Mutating a minibinder against a pyridoxamine 5'-phosphate oxidase domain protein

An arginine on a target loop stands out at this site, bringing a positive charge to a surface that also offers leucines, phenylalanines and exposed backbone. The target is a pyridoxamine 5'-phosphate oxidase N-terminal domain-containing protein from Actinomycetes, and the binder is a helical minibinder of 65 residues. All structures and binding outcomes here are computed rather than measured.

Target sequence: METLSLADFTSFVRANPLGVVATTAPNGHPEAALVSFAVTPDGSLLFNAHHTTRKVANLRANPRAAAVIGCTGTISVQVEGEAVLESSTDAAQIYLEQFPGSRALDEAFALLRLTPDWLRSYDASVEPARVSEGVPAWQ

Starting binder: MTKKEIKKEMKKILKKQFGFDDAAVEFLDPAIDALVERLSKVKGLSEEEQKEEAVIFIDDYLSEQ

Modelled complex:
Amino acid sequence: METLSLADFTSFVRANPLGVVATTAPNGHPEAALVSFAVTPDGSLLFNAHHTTRKVANLRANPRAAAVIGCTGTISVQVEGEAVLESSTDAAQIYLEQFPGSRALDEAFALLRLTPDWLRSYDASVEPARVSEGVPAWQ
Amino acid sequence: MTKKEIKKEMKKILKKQFGFDDAAVEFLDPAIDALVERLSKVKGLSEEEQKEEAVIFIDDYLSEQ
Repeated sequence: METLSLADFTSFVRANPLGVVATTAPNGHPEAALVSFAVTPDGSLLFNAHHTTRKVANLRANPRAAAVIGCTGTISVQVEGEAVLESSTDAAQIYLEQFPGSRALDEAFALLRLTPDWLRSYDASVEPARVSEGVPAWQ
Repeated sequence: MTKKEIKKEMKKILKKQFGFDDAAVEFLDPAIDALVERLSKVKGLSEEEQKEEAVIFIDDYLSEQ
């Protein structure tokens, strides 16, 4: 079973920015939040969050994260990886190119980079549903 | 702007500035209504200022979850 190509993954995320990120609280509890995902040309996910949110605090302590992308269509993609605070102005510019209304350069906000190390796609548009999963080919 | 006009503007912003398609905008419709109510209560804004605040309201919503 083949995993998504870099091109298919990046095209999918650009078309489906609304998603959910899951993080782990200090007590081990999973927590989830709605985010908008941008994608870098090399297949990392970027999302912006106010620095006071629980997901930022959780990721500072434990960078393991998961995500679901594609909430409103026939395809969904599950992502696992590590999300870390991103300080690069190049990454912020990628985010702003995709979301011009964002204040990602404002100091009140943290930009997070989630680097996928596992993907699972589910395509309900066909019978039987098409599933692919594995380590991203571009890792 | 009226509430209806604010809502139309927020849907336009989500599509043009935040990359959402029609299905995603429909998914967020109850949240959009809530943001419209809050923005409509902000006094002293010109129409252009209301459009600028609408962008900020949407960005806050997406970044504060």

At the start, binder helix 1 meets the target loop around G101, helix 2 rests on target L18, and helix 3 runs past target R103, L34 and H50. Each step mutates the parent, meaning the best design so far, and is judged against it.

1. Before L62E goes on the order sheet, is it predicted to hurt binding? Prediction: Yes, binding suffers greatly. Binder L62, in helix 3, only grazes target L34, V35, S36 and N48, yet the glutamate variant cannot be placed reliably on the target. A charge may be costly beside these partly nonpolar strands.

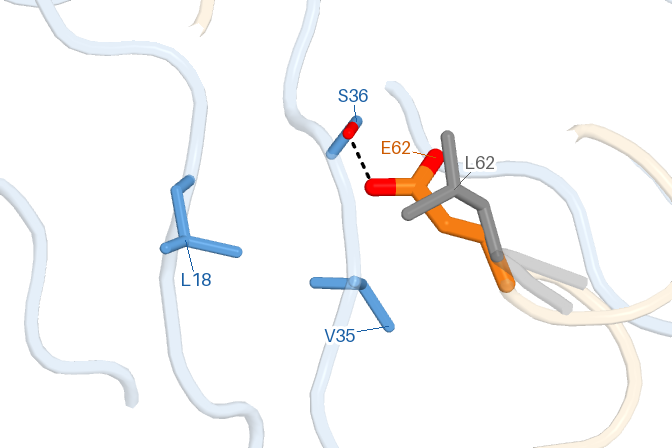
L62E beside target L18, V35 and S36, with the old side chain gray, the new one orange and target residues blue. These views use one predicted model apiece and draw its polar contacts as dashes; the discussion ignores those that don't recur across predictions.

2. Would one anticipate the L62V variant to bind less well than the parent? Prediction: Yes, weaker binding is anticipated. Valine keeps the position nonpolar, but again no dependable binding arrangement emerges. Leucine's longer reach, or its greater preference for a helix, may matter despite its light contacts.

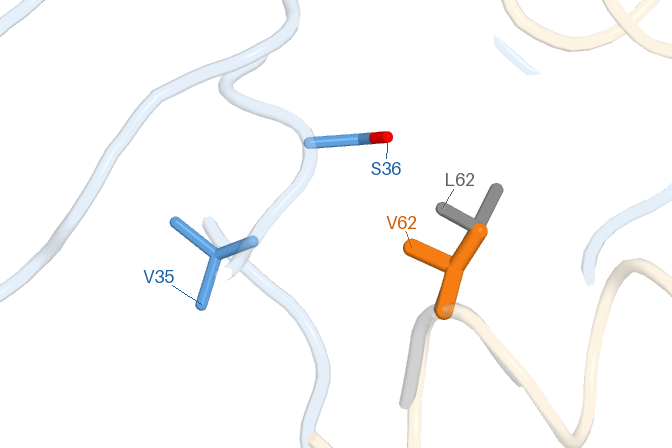
L62V beside target V35 and S36.

3. Is D59Q predicted to improve on the parent? Prediction: No, it is a large setback. Binder D59, in helix 3, lies against target S102, hydrogen-bonds to the backbone of R103 and forms a salt bridge with its side chain. With glutamine, which is longer and uncharged, the binder's placement becomes uncertain, plausibly because the charge pairing is gone.

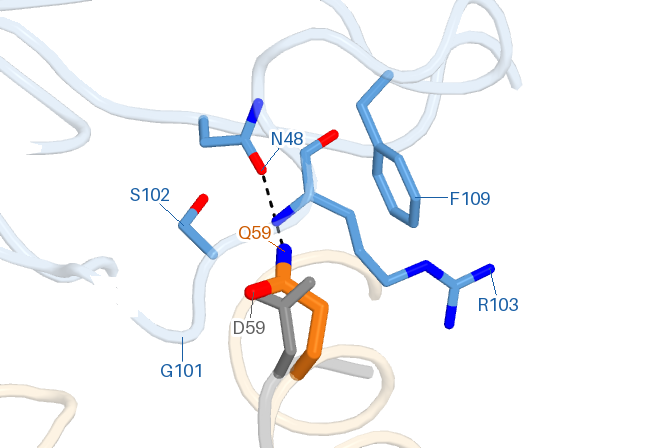
D59Q among target N48, G101, S102, R103 and F109.

4. Before ordering D59L, should one expect it to hurt binding? Prediction: Yes, severely. Leucine branches much as aspartate does, but its side chain can supply neither the hydrogen bond nor the salt bridge to target R103. No trustworthy complex results, suggesting that shape alone is insufficient here.

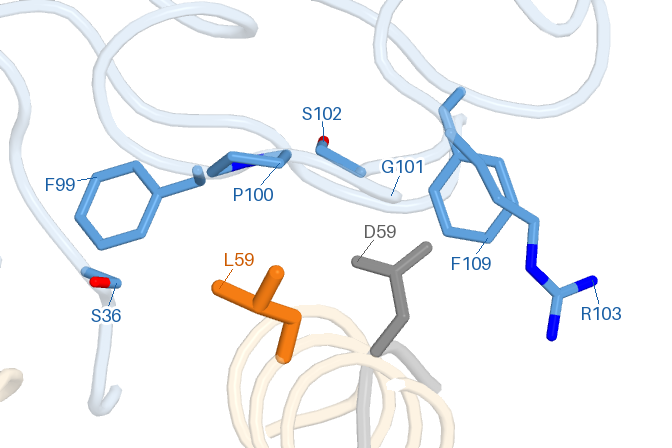
D59L beside the target loop from F99 to R103.

5. Would one anticipate weaker binding from Q17S together with F27M? Prediction: Yes, weaker binding is expected. In the parent, Q17 of helix 1 touches target G101 and hydrogen-bonds to its backbone, while F27 of helix 2 covers target L18 and T72. The variant has no well-defined placement. Serine's short reach or the missing aromatic ring could be responsible, but their effects cannot be separated.

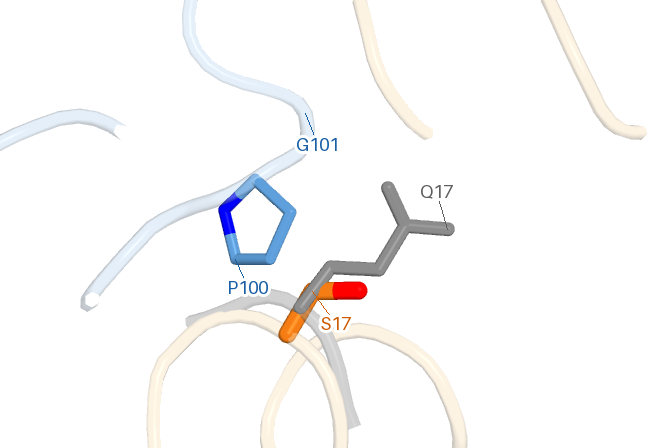
Q17S beside target P100 and G101.

6. Is S63N with Q65L predicted to be an improvement? Prediction: No, a step backward. Binder S63, in helix 3, nestles against target A49 and F109 and shares a backbone hydrogen bond with H50. The binder's terminal Q65 touches target L34 and bonds through its backbone to K55. The variant's position is too uncertain to show what survives, and neither mutation can be blamed alone.

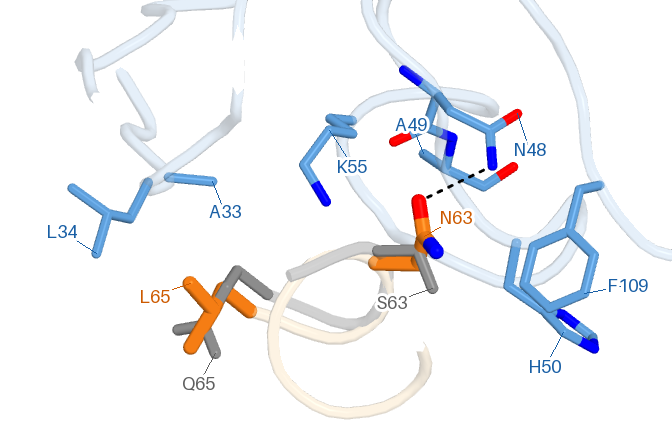
S63N and Q65L near target L34, A49, H50, K55 and F109.

7. Before G19N and E64F are ordered together, are they predicted to hurt binding? Prediction: No, the pair helps. Binder G19, in the loop after helix 1, and E64, in the tail, scarcely reach the target. Now N19 hydrogen-bonds to the backbone of target R14 and touches F99, while F64 rests on target H50. Binder Q17 gains a backbone-to-backbone bond with target G101, although binder Y61 loses target L34. Either mutation or both could explain the gain, and both enter the new parent.

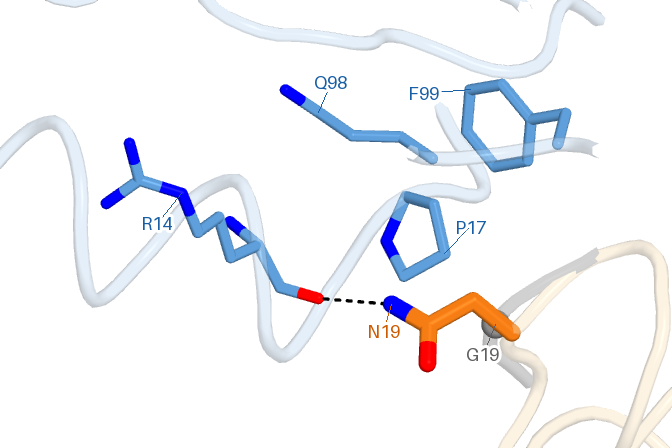
G19N among target R14, P17, Q98 and F99.

8. Would one expect F27Y with F64L to bind less well than the parent? Prediction: Yes, weaker binding is anticipated. Binder Y27 still meets target L18 and T72, and binder L64 still meets target H50. Elsewhere, binder N19 trades target R14 and F99 for a hydrogen bond to the backbone of Q98. The added hydroxyl, the smaller tail residue or this rearrangement might be the cost, but the contacts do not settle which.

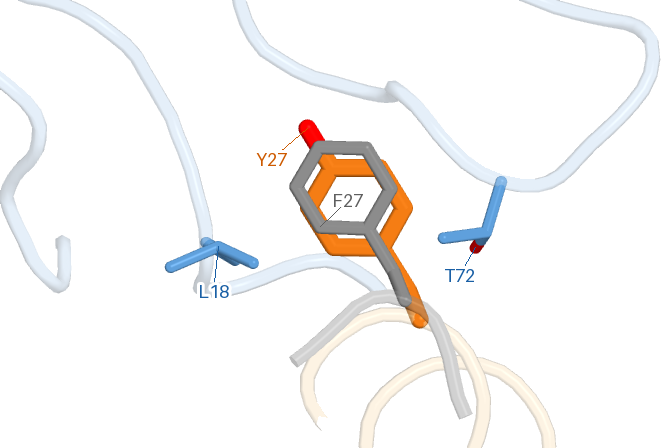
F27Y beside target L18 and T72.

9. Is F20M predicted to improve on the parent? Prediction: Yes, an improvement. In the binder loop, F20 lies against target P17 and L18, whereas M20 keeps only L18. However, binder N19 now reaches target P17, and binder Y61 regains target L34. Flexible methionine may preserve nonpolar contact while letting the binder settle more comfortably. F20M is carried forward.

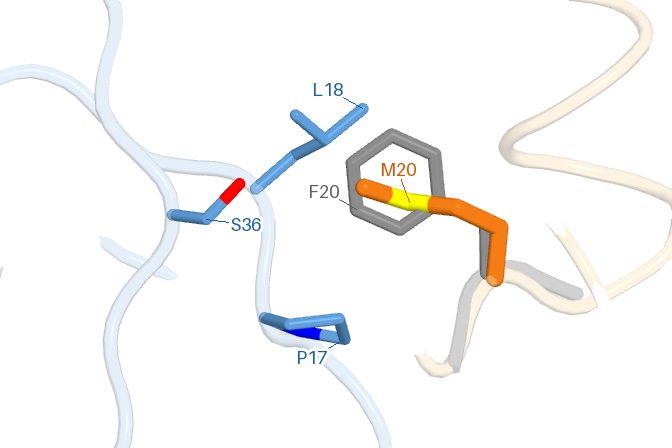
F20M beside target P17, L18 and S36.

10. Before D59V joins the order, is it expected to hurt binding? Prediction: Yes, binding suffers badly. The parent's aspartate still engages target S102 and R103, and with valine no reliable arrangement is found. As with leucine, a nonpolar side chain probably cannot make up for the hydrogen bond and salt bridge.

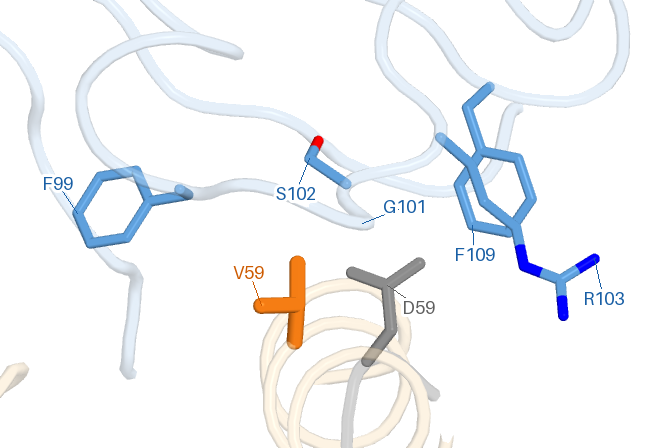
D59V among target F99, G101, S102, R103 and F109.

11. Would one anticipate D59Q, made in the current parent, to weaken binding? Prediction: Yes, much weaker binding is anticipated. This time the complex can be interpreted. Binder Q59 touches target S102 and hydrogen-bonds to N48, but its links to R103 vanish, and binder N19 loses target P17. A neutral hydrogen bond elsewhere appears to be a poor exchange for aspartate's hold on the arginine.

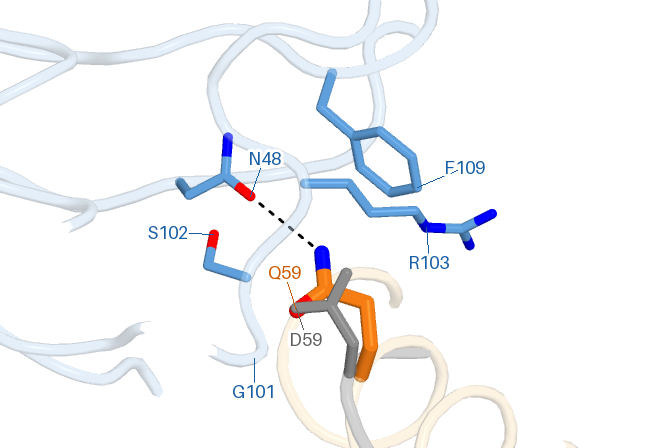
D59Q with target N48, G101, S102, R103 and F109.

12. Is the S63T variant predicted to be better than the parent? Prediction: Yes, it is better. Threonine retains serine's contacts with target A49 and F109 and the backbone bond to H50, and also reaches target N48. Its extra methyl group probably fills a little space against these strands. S63T passes into the parent.

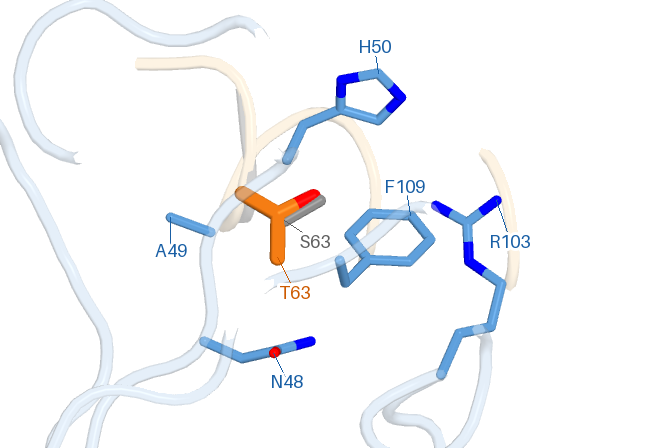
S63T among target N48, A49, H50, R103 and F109.

13. Before ordering D21N, should one expect binding to suffer? Prediction: No, the mutation helps. Binder D21, in the loop after helix 1, merely brushes target A15, whereas N21 hydrogen-bonds to that residue's backbone. Unlike a charged aspartate, asparagine can donate a side-chain hydrogen bond to a carbonyl, which is a likely explanation. D21N is kept.

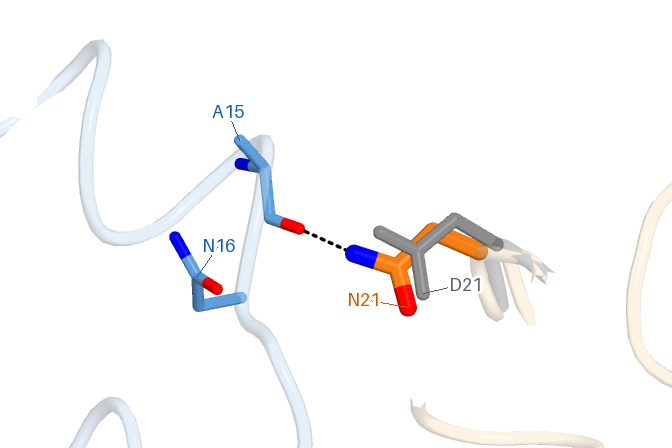
D21N beside target A15 and N16.

14. Would one anticipate the F18N variant to bind less well? Prediction: Yes, far weaker binding is expected. Binder F18, in helix 1, presses against target G101 and S102. Asparagine only skims target P17, Q98 and F99, and the backbone bond between binder Q17 and target G101 disappears. A broad ring seems suited to the backbone that glycine leaves exposed, and may steady the neighboring bond.

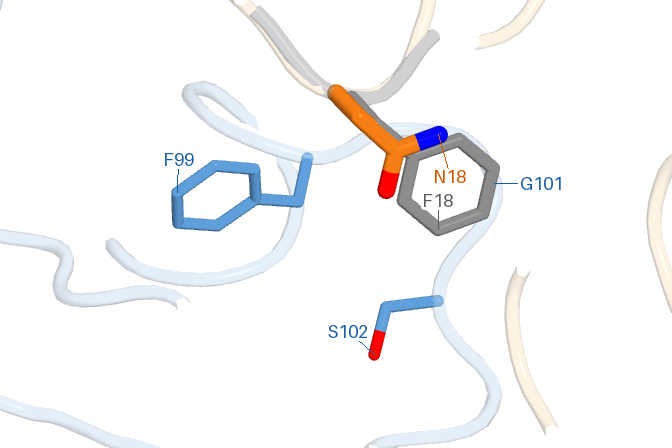
F18N beside target F99, G101 and S102.

15. Is M20D predicted to be an improvement on the parent? Prediction: No, a long step backward. Binder M20 leans on target L18, but aspartate finds no lasting partner, and the binder shifts. Its Q17 and F18 lose contacts with target G101, while F18 moves onto target P17 and L18, and binder N19 lies against target R14. A charge beside leucine is probably unfavorable where phenylalanine and methionine both fit.

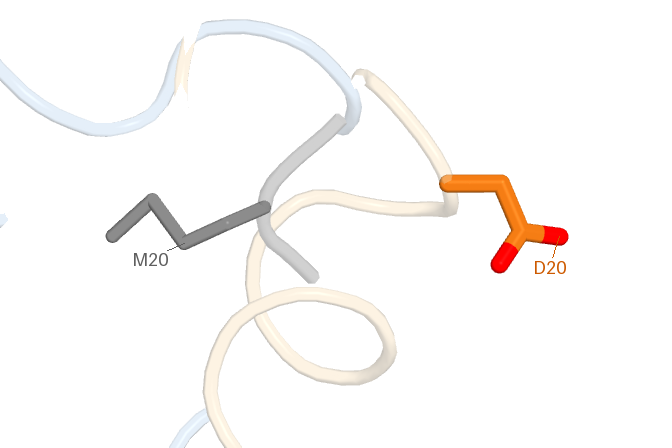
M20D, with the old binder superimposed on the new pose.

16. Before A23F goes on the order sheet, is it predicted to hurt binding? Prediction: Yes, binding suffers. At this position in binder helix 2, alanine and phenylalanine alike make only glancing contact with target T72. The ring adds no substantial packing, and the contacts do not explain the decline.

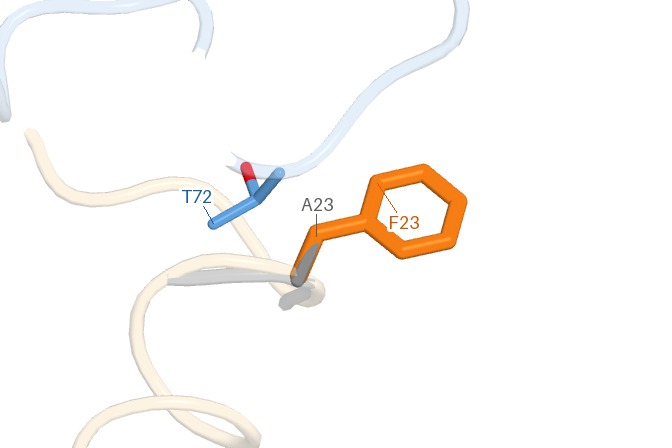
A23F beside target T72.

17. Would one anticipate weaker binding from F64M? Prediction: No, comparable binding is anticipated. Methionine in the binder's tail rests on target H50 as phenylalanine does, suggesting that this contact does not require an aromatic ring. The parent keeps F64.

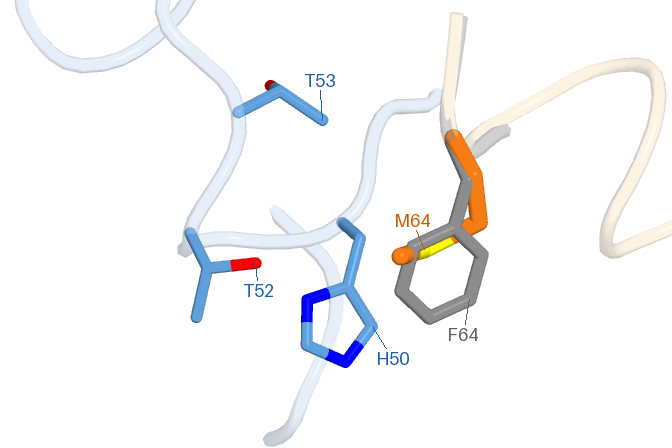
F64M beside target H50, T52 and T53.

The best design is the one made in step 13, carrying G19N, F20M, D21N, S63T and E64F. It is predicted to be far better than the starting binder, and its interface is modelled with confidence.

Final binder: MTKKEIKKEMKKILKKQFNMNDAAVEFLDPAIDALVERLSKVKGLSEEEQKEEAVIFIDDYLTFQ

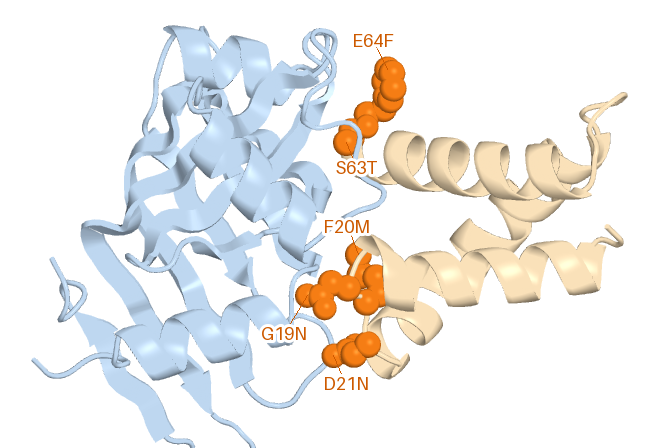
The final complex, with the target pale blue, the binder pale orange and side chains that differ from the start as orange spheres.

What does this target want from a binder? At the target loop from G101 to R103, the predictions strongly favor aspartate at binder position 59, engaging both the charge and the backbone of R103, and phenylalanine at 18, lying over G101 and S102. Binder Q17, V55 and D60 also contact this loop, though their individual contributions are untested.

Around target L18, the predictions favor nonpolar cover, with methionine preferred to phenylalanine at binder position 20, alongside binder F27 and L28. Nearby, asparagines at binder positions 19 and 21 bond to the backbone of target R14 and A15, although only N21 is shown to help on its own. Along the target strands, the favored binder residues are leucine at 62 and threonine at 63, with either phenylalanine or methionine at 64 against target H50.

The predictions argue most strongly against glutamine or nonpolar residues at binder position 59, a small polar residue at 18, and negative charge at 20 or 62. They also disfavor valine at 62 and a bulky ring at 23, so a position with little target contact is not necessarily free to change.